# A nanobody against the chaperone modulatory protein CbpM

The starting design is a 115-residue nanobody (VHH) that sets all three CDR loops against a largely helical surface of CbpM from Alphaproteobacteria.

Target sequence: MIEHFSEEEVITTITRLSRDQLVRFIEAEFVRPDRSETGYVFRRIDIARLELLCDLSFDLDLDETALGVVISLIDQLHTAHQERLAIERAIQALPADVHARILESLNAS

Starting nanobody sequence: QLQLVESGGGLVQAGGSMRLSCAASRNFNPLKWGWHRQAPGKQRELVAKIIFGALLYADSVKGRFTISRDNTKNTVYLQMNSLKVEDTAVYYCAALLLPDLEWYWGQGTQVTVSS

Computed backbone of the complex, before any changes:
Amino acid sequence: MIEHFSEEEVITTITRLSRDQLVRFIEAEFVRPDRSETGYVFRRIDIARLELLCDLSFDLDLDETALGVVISLIDQLHTAHQERLAIERAIQALPADVHARILESLNAS
Amino acid sequence: QLQLVESGGGLVQAGGSMRLSCAASRNFNPLKWGWHRQAPGKQRELVAKIIFGALLYADSVKGRFTISRDNTKNTVYLQMNSLKVEDTAVYYCAALLLPDLEWYWGQGTQVTVSS
């Protein structure tokens, strides 16, 4: 299974996405592919993100400003989720009795 | 772990109707939730989806298929009317979840439309 996609493979895979629109999404930082000697390198998550951008733009008629708002909120949700997971890992490293008391306190609130 | 379970597939005559169901194993709030299908020798294609409350359909099924959701049952439905032989495929339930944009797929259910 190929984990990385070239710009040409992206345009072939996402048939609704024009090259001009892809460039605009990159310039707006709605997607941030890696760079290599031969151009952009897209991961599978970048493909999912581009498909979402196409859904929002073409199916829901969101303009570039609205796309920016949605992408910003999605990124903030990801960050918040990662912070929660880090806290959970820190709690799991505590002695079992402390861990249980913290969880009990959180549920009682 | 989230699981999606399809039901309702089977054999039906052309012109007939059939309803597919896809139940989620827990409460969840997907970004996209819907149906794809794959006919023998063909690529998997979108059939219908719900995205941010909007209902969207492939051109080949517009006017014949209806997608709906029952949040109290964590279930999405596909009502298929005026079925054609070309609708024969394995139908997959799929959902895209935030924040990591992860896809979850069901096992698929066979729909066979005979002439």

Residues are numbered sequentially along each chain, without an antibody numbering scheme. Every structure and every effect on binding described here is predicted by computation, and none is measured.

In CDR1, L31 rests on target L52, and K32 forms a salt bridge with target D55. In CDR2, K49 pairs with target D55 and D59 while lying near the like-charged target R16. Binder I51 lies against target D55, binder L56 against target D59, and binder F52 against target L56 and L60. In CDR3, L98 meets target I74, P99 nestles against target L77, H78 and H81, D100 hydrogen-bonds to target H78, and L101 covers target I45, A48 and R49.

Each variant is built on and compared with the template, meaning the best design so far. Its substitutions carry forward only if it ranks better.

## CDR2 around target L60

A54L, in CDR2, ranks about the same as the starting design. Alanine only grazes target L60, whereas the longer leucine lies against both D59 and L60. The added contact brings no evident benefit, so the template keeps A54.

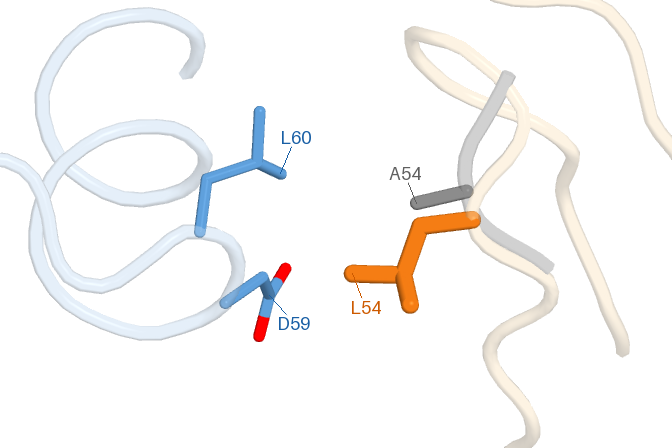
A54L beside target D59 and L60, with the old side chain in gray, the new one in orange and target residues in blue. These views use one predicted model apiece and draw its polar contacts as dashes; the text goes by what most predictions agree on, which may be fewer bonds.

With F52Y, also in CDR2, the modelled interaction gets weaker. Phenylalanine sits on target L56 and L60, but the tyrosine variant cannot be placed with confidence. A plausible reason is that these leucines offer no hydrogen-bond partner for the added hydroxyl, making it costly to bury.

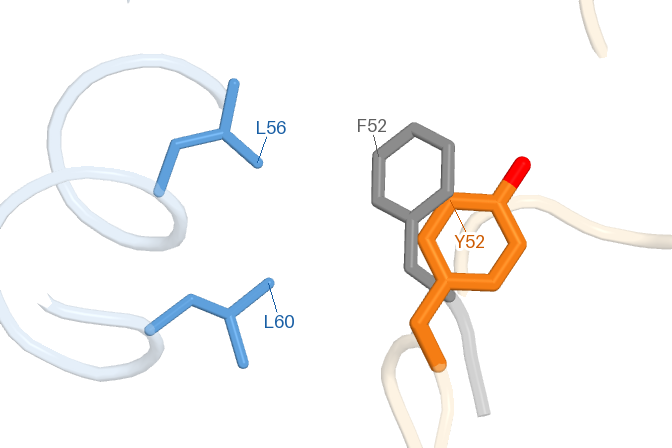
F52Y with target L56 and L60.

## The contact with target D55 and the CDR3 patch

K32R+D100L leaves the ranking essentially unchanged. In CDR1, arginine keeps the salt bridge that lysine makes with target D55. In CDR3, leucine gives up the aspartate's hydrogen bond to target H78 and leans on H81 instead. The substitutions may each be neutral or may offset one another, and neither is kept.

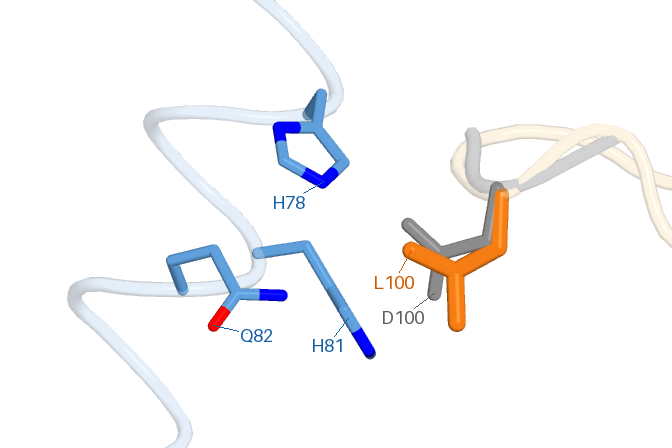
D100L with target H78, H81 and Q82.

The CDR3 variant L98G ranks level with the template. Removing the side chain ends its contact with target I74. Elsewhere, binder L31 comes away from target L52, while binder K32 settles against target D55. The leucine's hydrophobic contact appears dispensable in this setting, though L98 stays in the template.

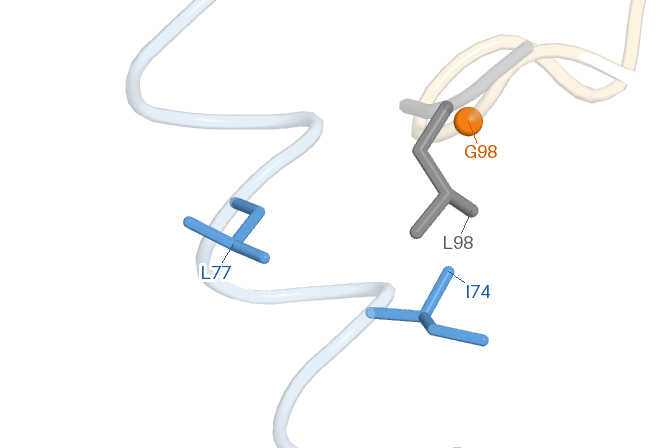
L98G with target I74 and L77.

## CDR2 along target D55 to L60

I51L+L56V, both in CDR2, makes the modelled interaction stronger. Isoleucine at 51 lies against target D55, and leucine holds that contact while also reaching target L60. Valine at 56 meets target D59 as its predecessor does, and binder K32 gains packing against target D55. Leucine branches farther from the backbone than isoleucine, which may fit this spot better, but the pair is tested together and shares the credit. This variant becomes the template.

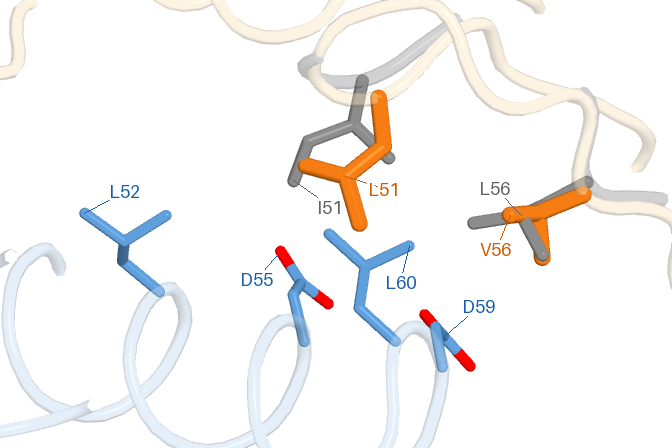
I51L+L56V with target L52, D55, D59 and L60.

V56I makes no appreciable difference to the ranking. Both of these beta-branched side chains rest on target D59, and the extra carbon of isoleucine finds no new partner. The template retains valine.

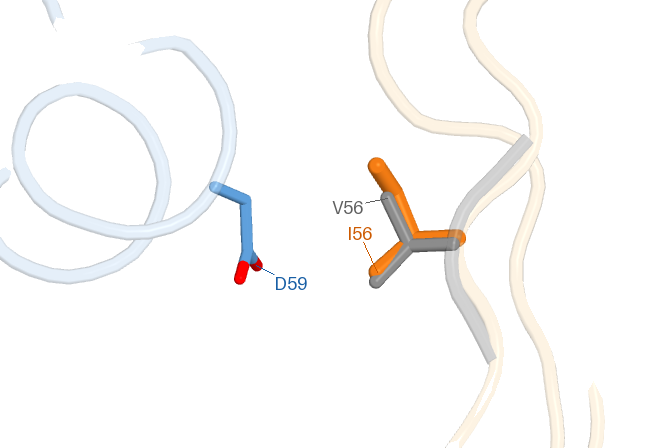
V56I beside target D59.

## The charged cluster and the helix around target H78

The variant K49Y+P99T ranks worse. In CDR2, tyrosine replaces the lysine's salt bridges to target D55 and D59 with a hydrogen bond to D59, and removes the positive charge near target R16. In CDR3, threonine keeps contact with target H81 and makes backbone hydrogen bonds to H78 and Q82, but lacks the proline's packing on L77 and H78.

The changes spread to other binder residues: D100 loses its hydrogen bond to target H78, L101 leaves target A48 and R49, and F52 picks up target V70. Lost charge pairing, a shifted CDR3 or both could be responsible, and this variant cannot separate them.

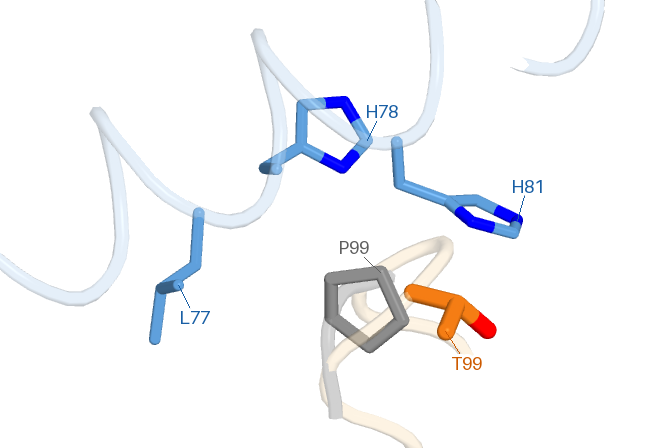
P99T with target L77, H78 and H81.

## CDR1 and the flanks of CDR3

L31I+L97P ranks on a par with the template. In this template, L31 of CDR1 only brushes target L52, and isoleucine sits more fully against it. Position 97 in CDR3 has no lasting target contact as either leucine or proline. Binder W103 gains a hydrogen bond to target E51, while binder L101 loses touch with target A48. Gains and losses may cancel, and the pair is not carried forward.

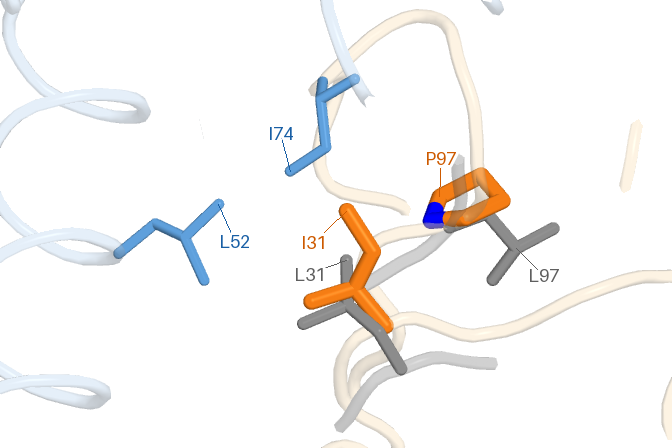
L31I+L97P with target L52 and I74.

With N29D, in CDR1, the modelled interaction stays much as it is. Neither asparagine nor aspartate engages the target consistently, so the new negative charge probably has little to act on.

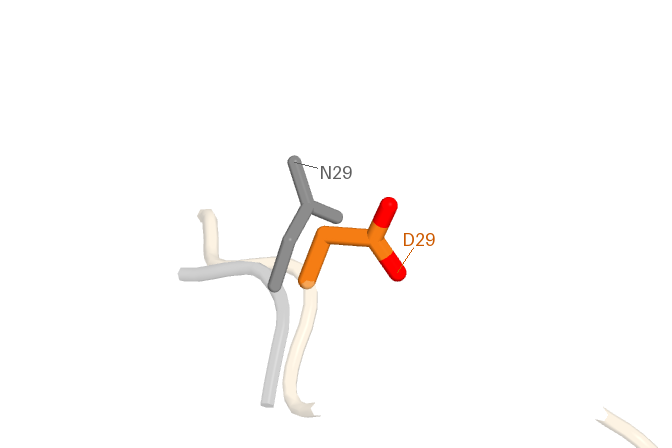
N29D, with no target residue near enough to be drawn.

## CDR2 facing target L60

L51S ranks far worse. Leucine at this CDR2 position spans target D55 and L60, whereas the serine variant has no reliable bound arrangement. Serine is small and polar, so it probably leaves unfilled the space that leucine occupies and offers little to the nonpolar side chain of target L60.

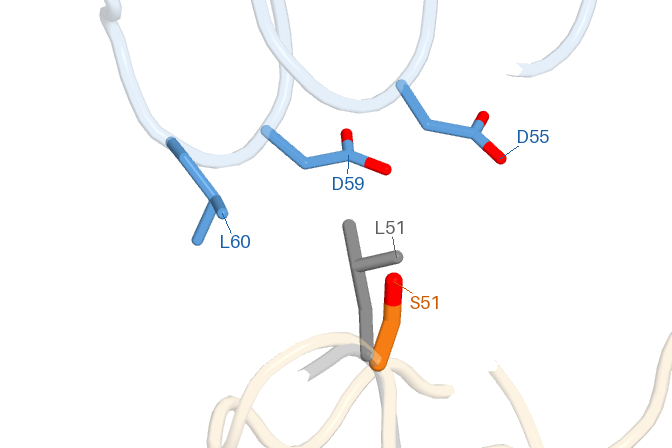
L51S with target D55, D59 and L60.

A54V neither raises nor lowers the ranking appreciably. Valine turns the alanine's glancing contact with target L60 into a fuller one. As with leucine at this position, more hydrophobic contact does not translate into a predicted gain, and alanine remains.

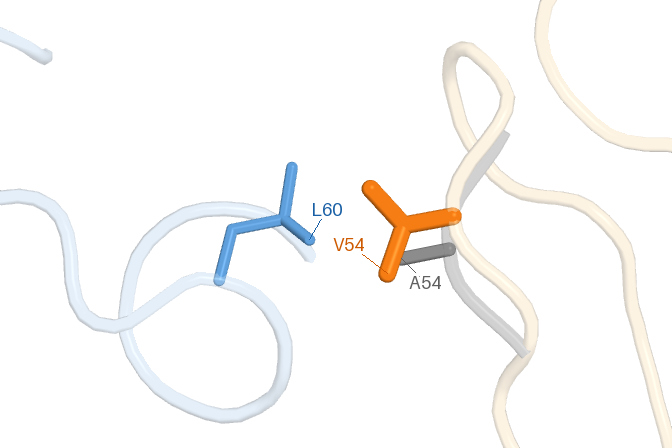
A54V beside target L60.

## CDR3 against target L77 to Q82

P99A weakens the modelled interaction. Proline fits against target L77, H78 and H81; alanine keeps the packing on H81 and forms backbone hydrogen bonds to H78 and Q82. Binder D100 again loses its bond to target H78, and binder L101 again leaves target A48 and R49, although binder F52 gains contact with target L52 and I74.

The same CDR3 losses accompany both threonine and alanine. This suggests that the proline ring, which restricts the backbone, holds its neighbours in place, and that the new hydrogen bonds do not make up for it.

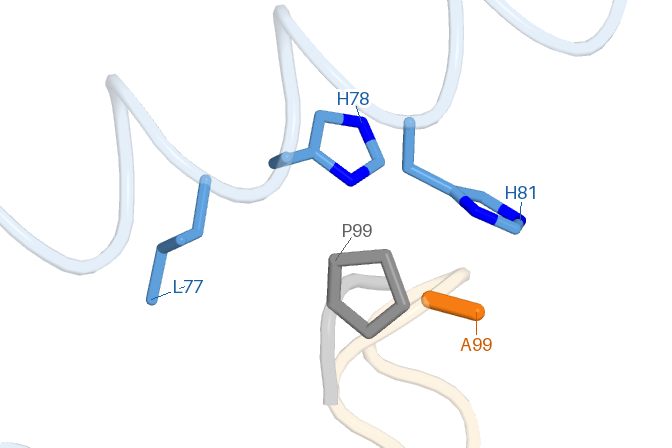
P99A with target L77, H78 and H81.

## CDR1 and CDR2 around target L52 and D55

K32N, in CDR1, ranks about even with the template. Lysine both lies against target D55 and forms a salt bridge with it, while asparagine offers a hydrogen bond to the same residue. Binder W103 also gains a hydrogen bond to target E51. A neutral polar partner for D55 seems adequate here, but the template keeps K32.

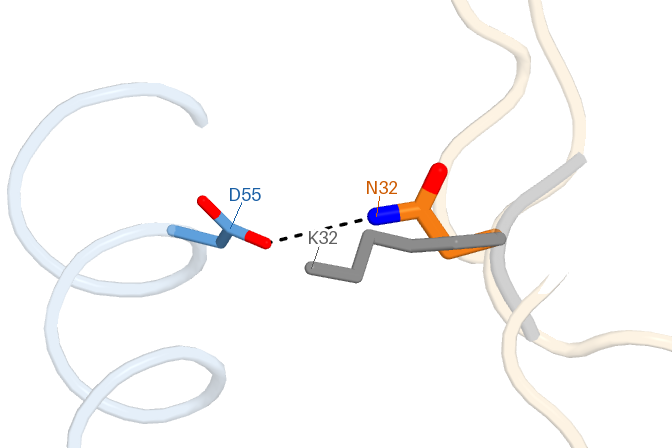
K32N beside target D55.

With L51Y, in CDR2, the modelled interaction gets much weaker. The leucine's contacts with target D55 and L60 give way to a placement too uncertain to interpret. The large, rigid aromatic ring may not fit. Taken with serine, this points to a site that prefers a medium-sized aliphatic side chain.

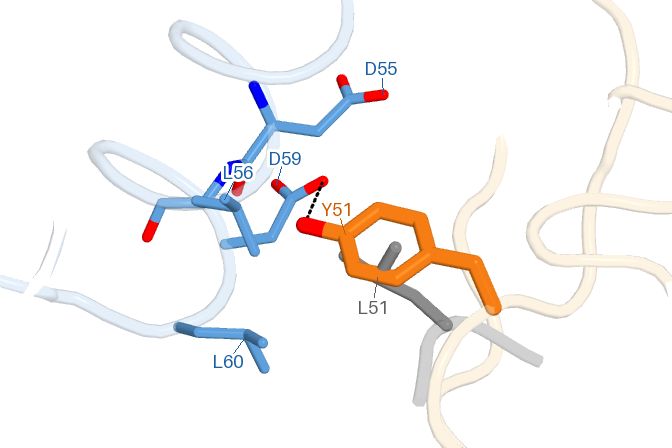
L51Y with target D55, L56, D59 and L60.

L31I on its own ranks better. Where leucine only skims target L52, isoleucine sits against it, perhaps because branching near the backbone puts nonpolar bulk where that leucine can reach it. The same substitution gives no gain on this template when paired with L97P, which suggests that the proline offsets its benefit. I31 joins L51 and V56 in the template.

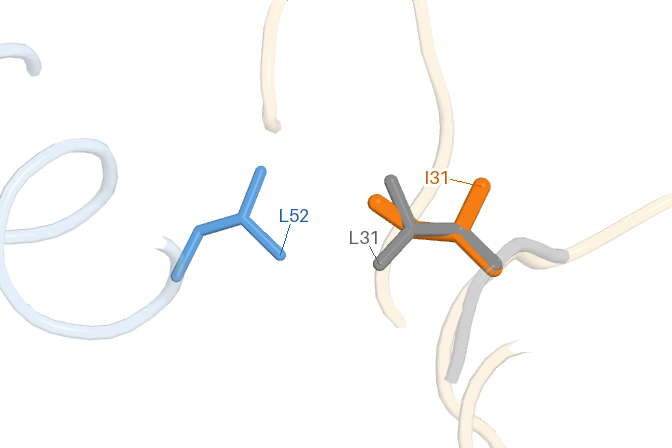
L31I beside target L52.

## CDR3 beside the target histidines

For D100T, the ranking holds steady. The aspartate's hydrogen bond to target H78 disappears, and threonine makes only faint contact with target I45 and H81. Together with the earlier variant containing D100L, this suggests that the bond contributes little by itself. D100 is retained.

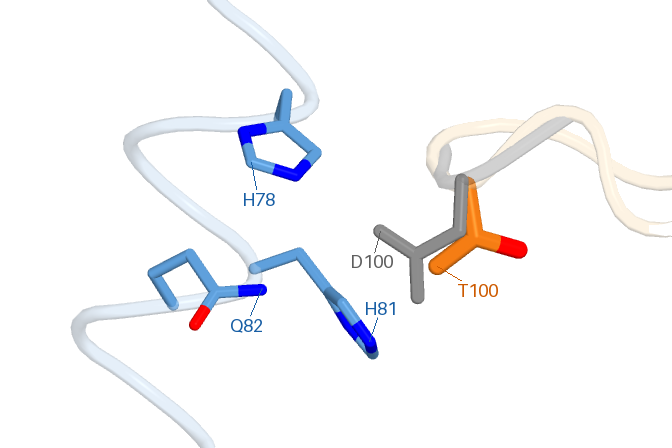
D100T with target H78, H81 and Q82.

## CDR2 and CDR3 along target E51 to L60

L51Y+V56L ranks far worse than the template. In the template, binder L51 contacts target D55 and L60, and binder V56 contacts target D59; neither replacement can be positioned reliably. Tyrosine is the likelier cause, since it produces a large drop alone, whereas leucine at 56 is accommodated in the starting design.

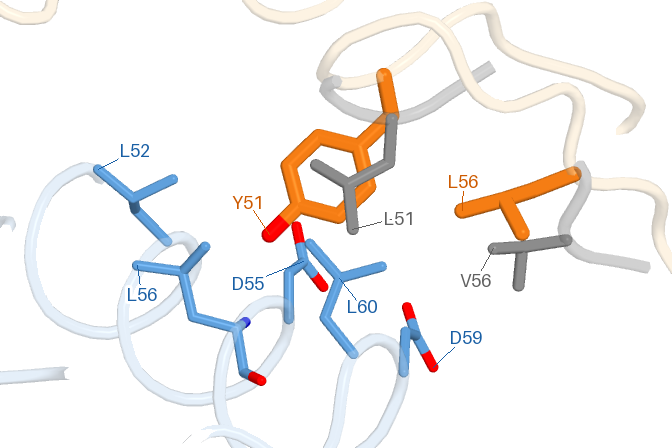
L51Y+V56L with target L52, D55, L56, D59 and L60.

W103E, in CDR3, strengthens the modelled interaction. Tryptophan has only marginal contact with target E51, and glutamate puts a negative charge close to that same acidic residue. Like charges should repel, so the contacts do not explain this result. The substitution is carried forward.

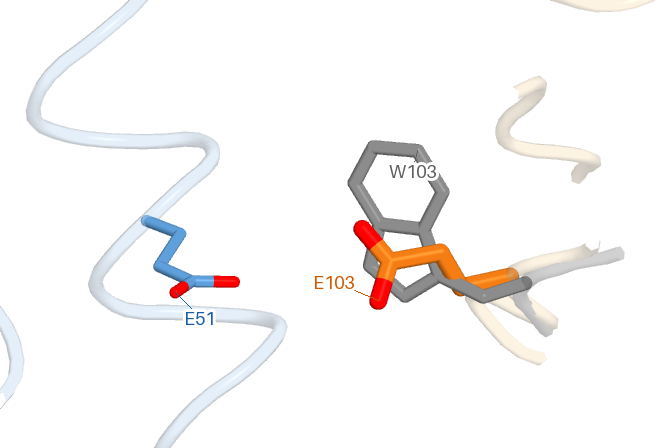
W103E beside target E51.

## The whole interface

The best design overall is L31I+I51L+L56V+W103E. It ranks far better than the starting design, and its interface is predicted with moderate confidence.

Final nanobody sequence: QLQLVESGGGLVQAGGSMRLSCAASRNFNPIKWGWHRQAPGKQRELVAKILFGALVYADSVKGRFTISRDNTKNTVYLQMNSLKVEDTAVYYCAALLLPDLEEYWGQGTQVTVSS

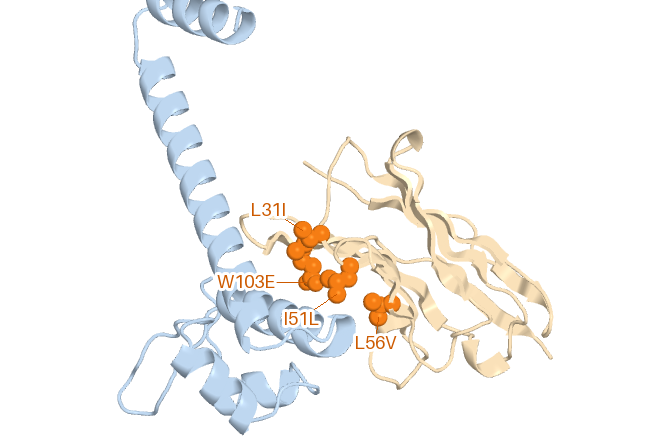
The whole final complex, with the target in pale blue, the binder in pale orange and the side chains that differ from the start as orange spheres.

## What CbpM wants from a binder

The predictions favor closely fitting nonpolar side chains against the target leucines L52, L56 and L60. On the binder, that means isoleucine at 31, phenylalanine at 52, and leucine at 51, whose gain is seen together with valine at 56. Shape appears to matter as much as hydrophobicity, since even the isomers leucine and isoleucine rank differently at 31. In CDR3, the predictions favor proline at 99, which meets target L77, H78 and H81 and seems to keep binder L101 against target A48 and R49.

Target D55 and D59 are met by binder K32 and K49. Position 32 tolerates asparagine, and arginine alongside D100L, so a hydrogen-bond donor may be enough. K49 is changed only together with P99, so keeping it is a cautious choice whose separate value is unknown. Glutamate is favored over tryptophan at 103, for reasons the contacts leave open.

The substitutions to avoid, by these predictions, are serine or tyrosine at 51, tyrosine at 52, and alanine or probably threonine at 99. Larger aliphatic side chains at 54, isoleucine at 56 and the changes tried at 29, 98 and 100 make little difference to the ranking, so a contact gained or lost is not enough by itself to signal a change in predicted binding.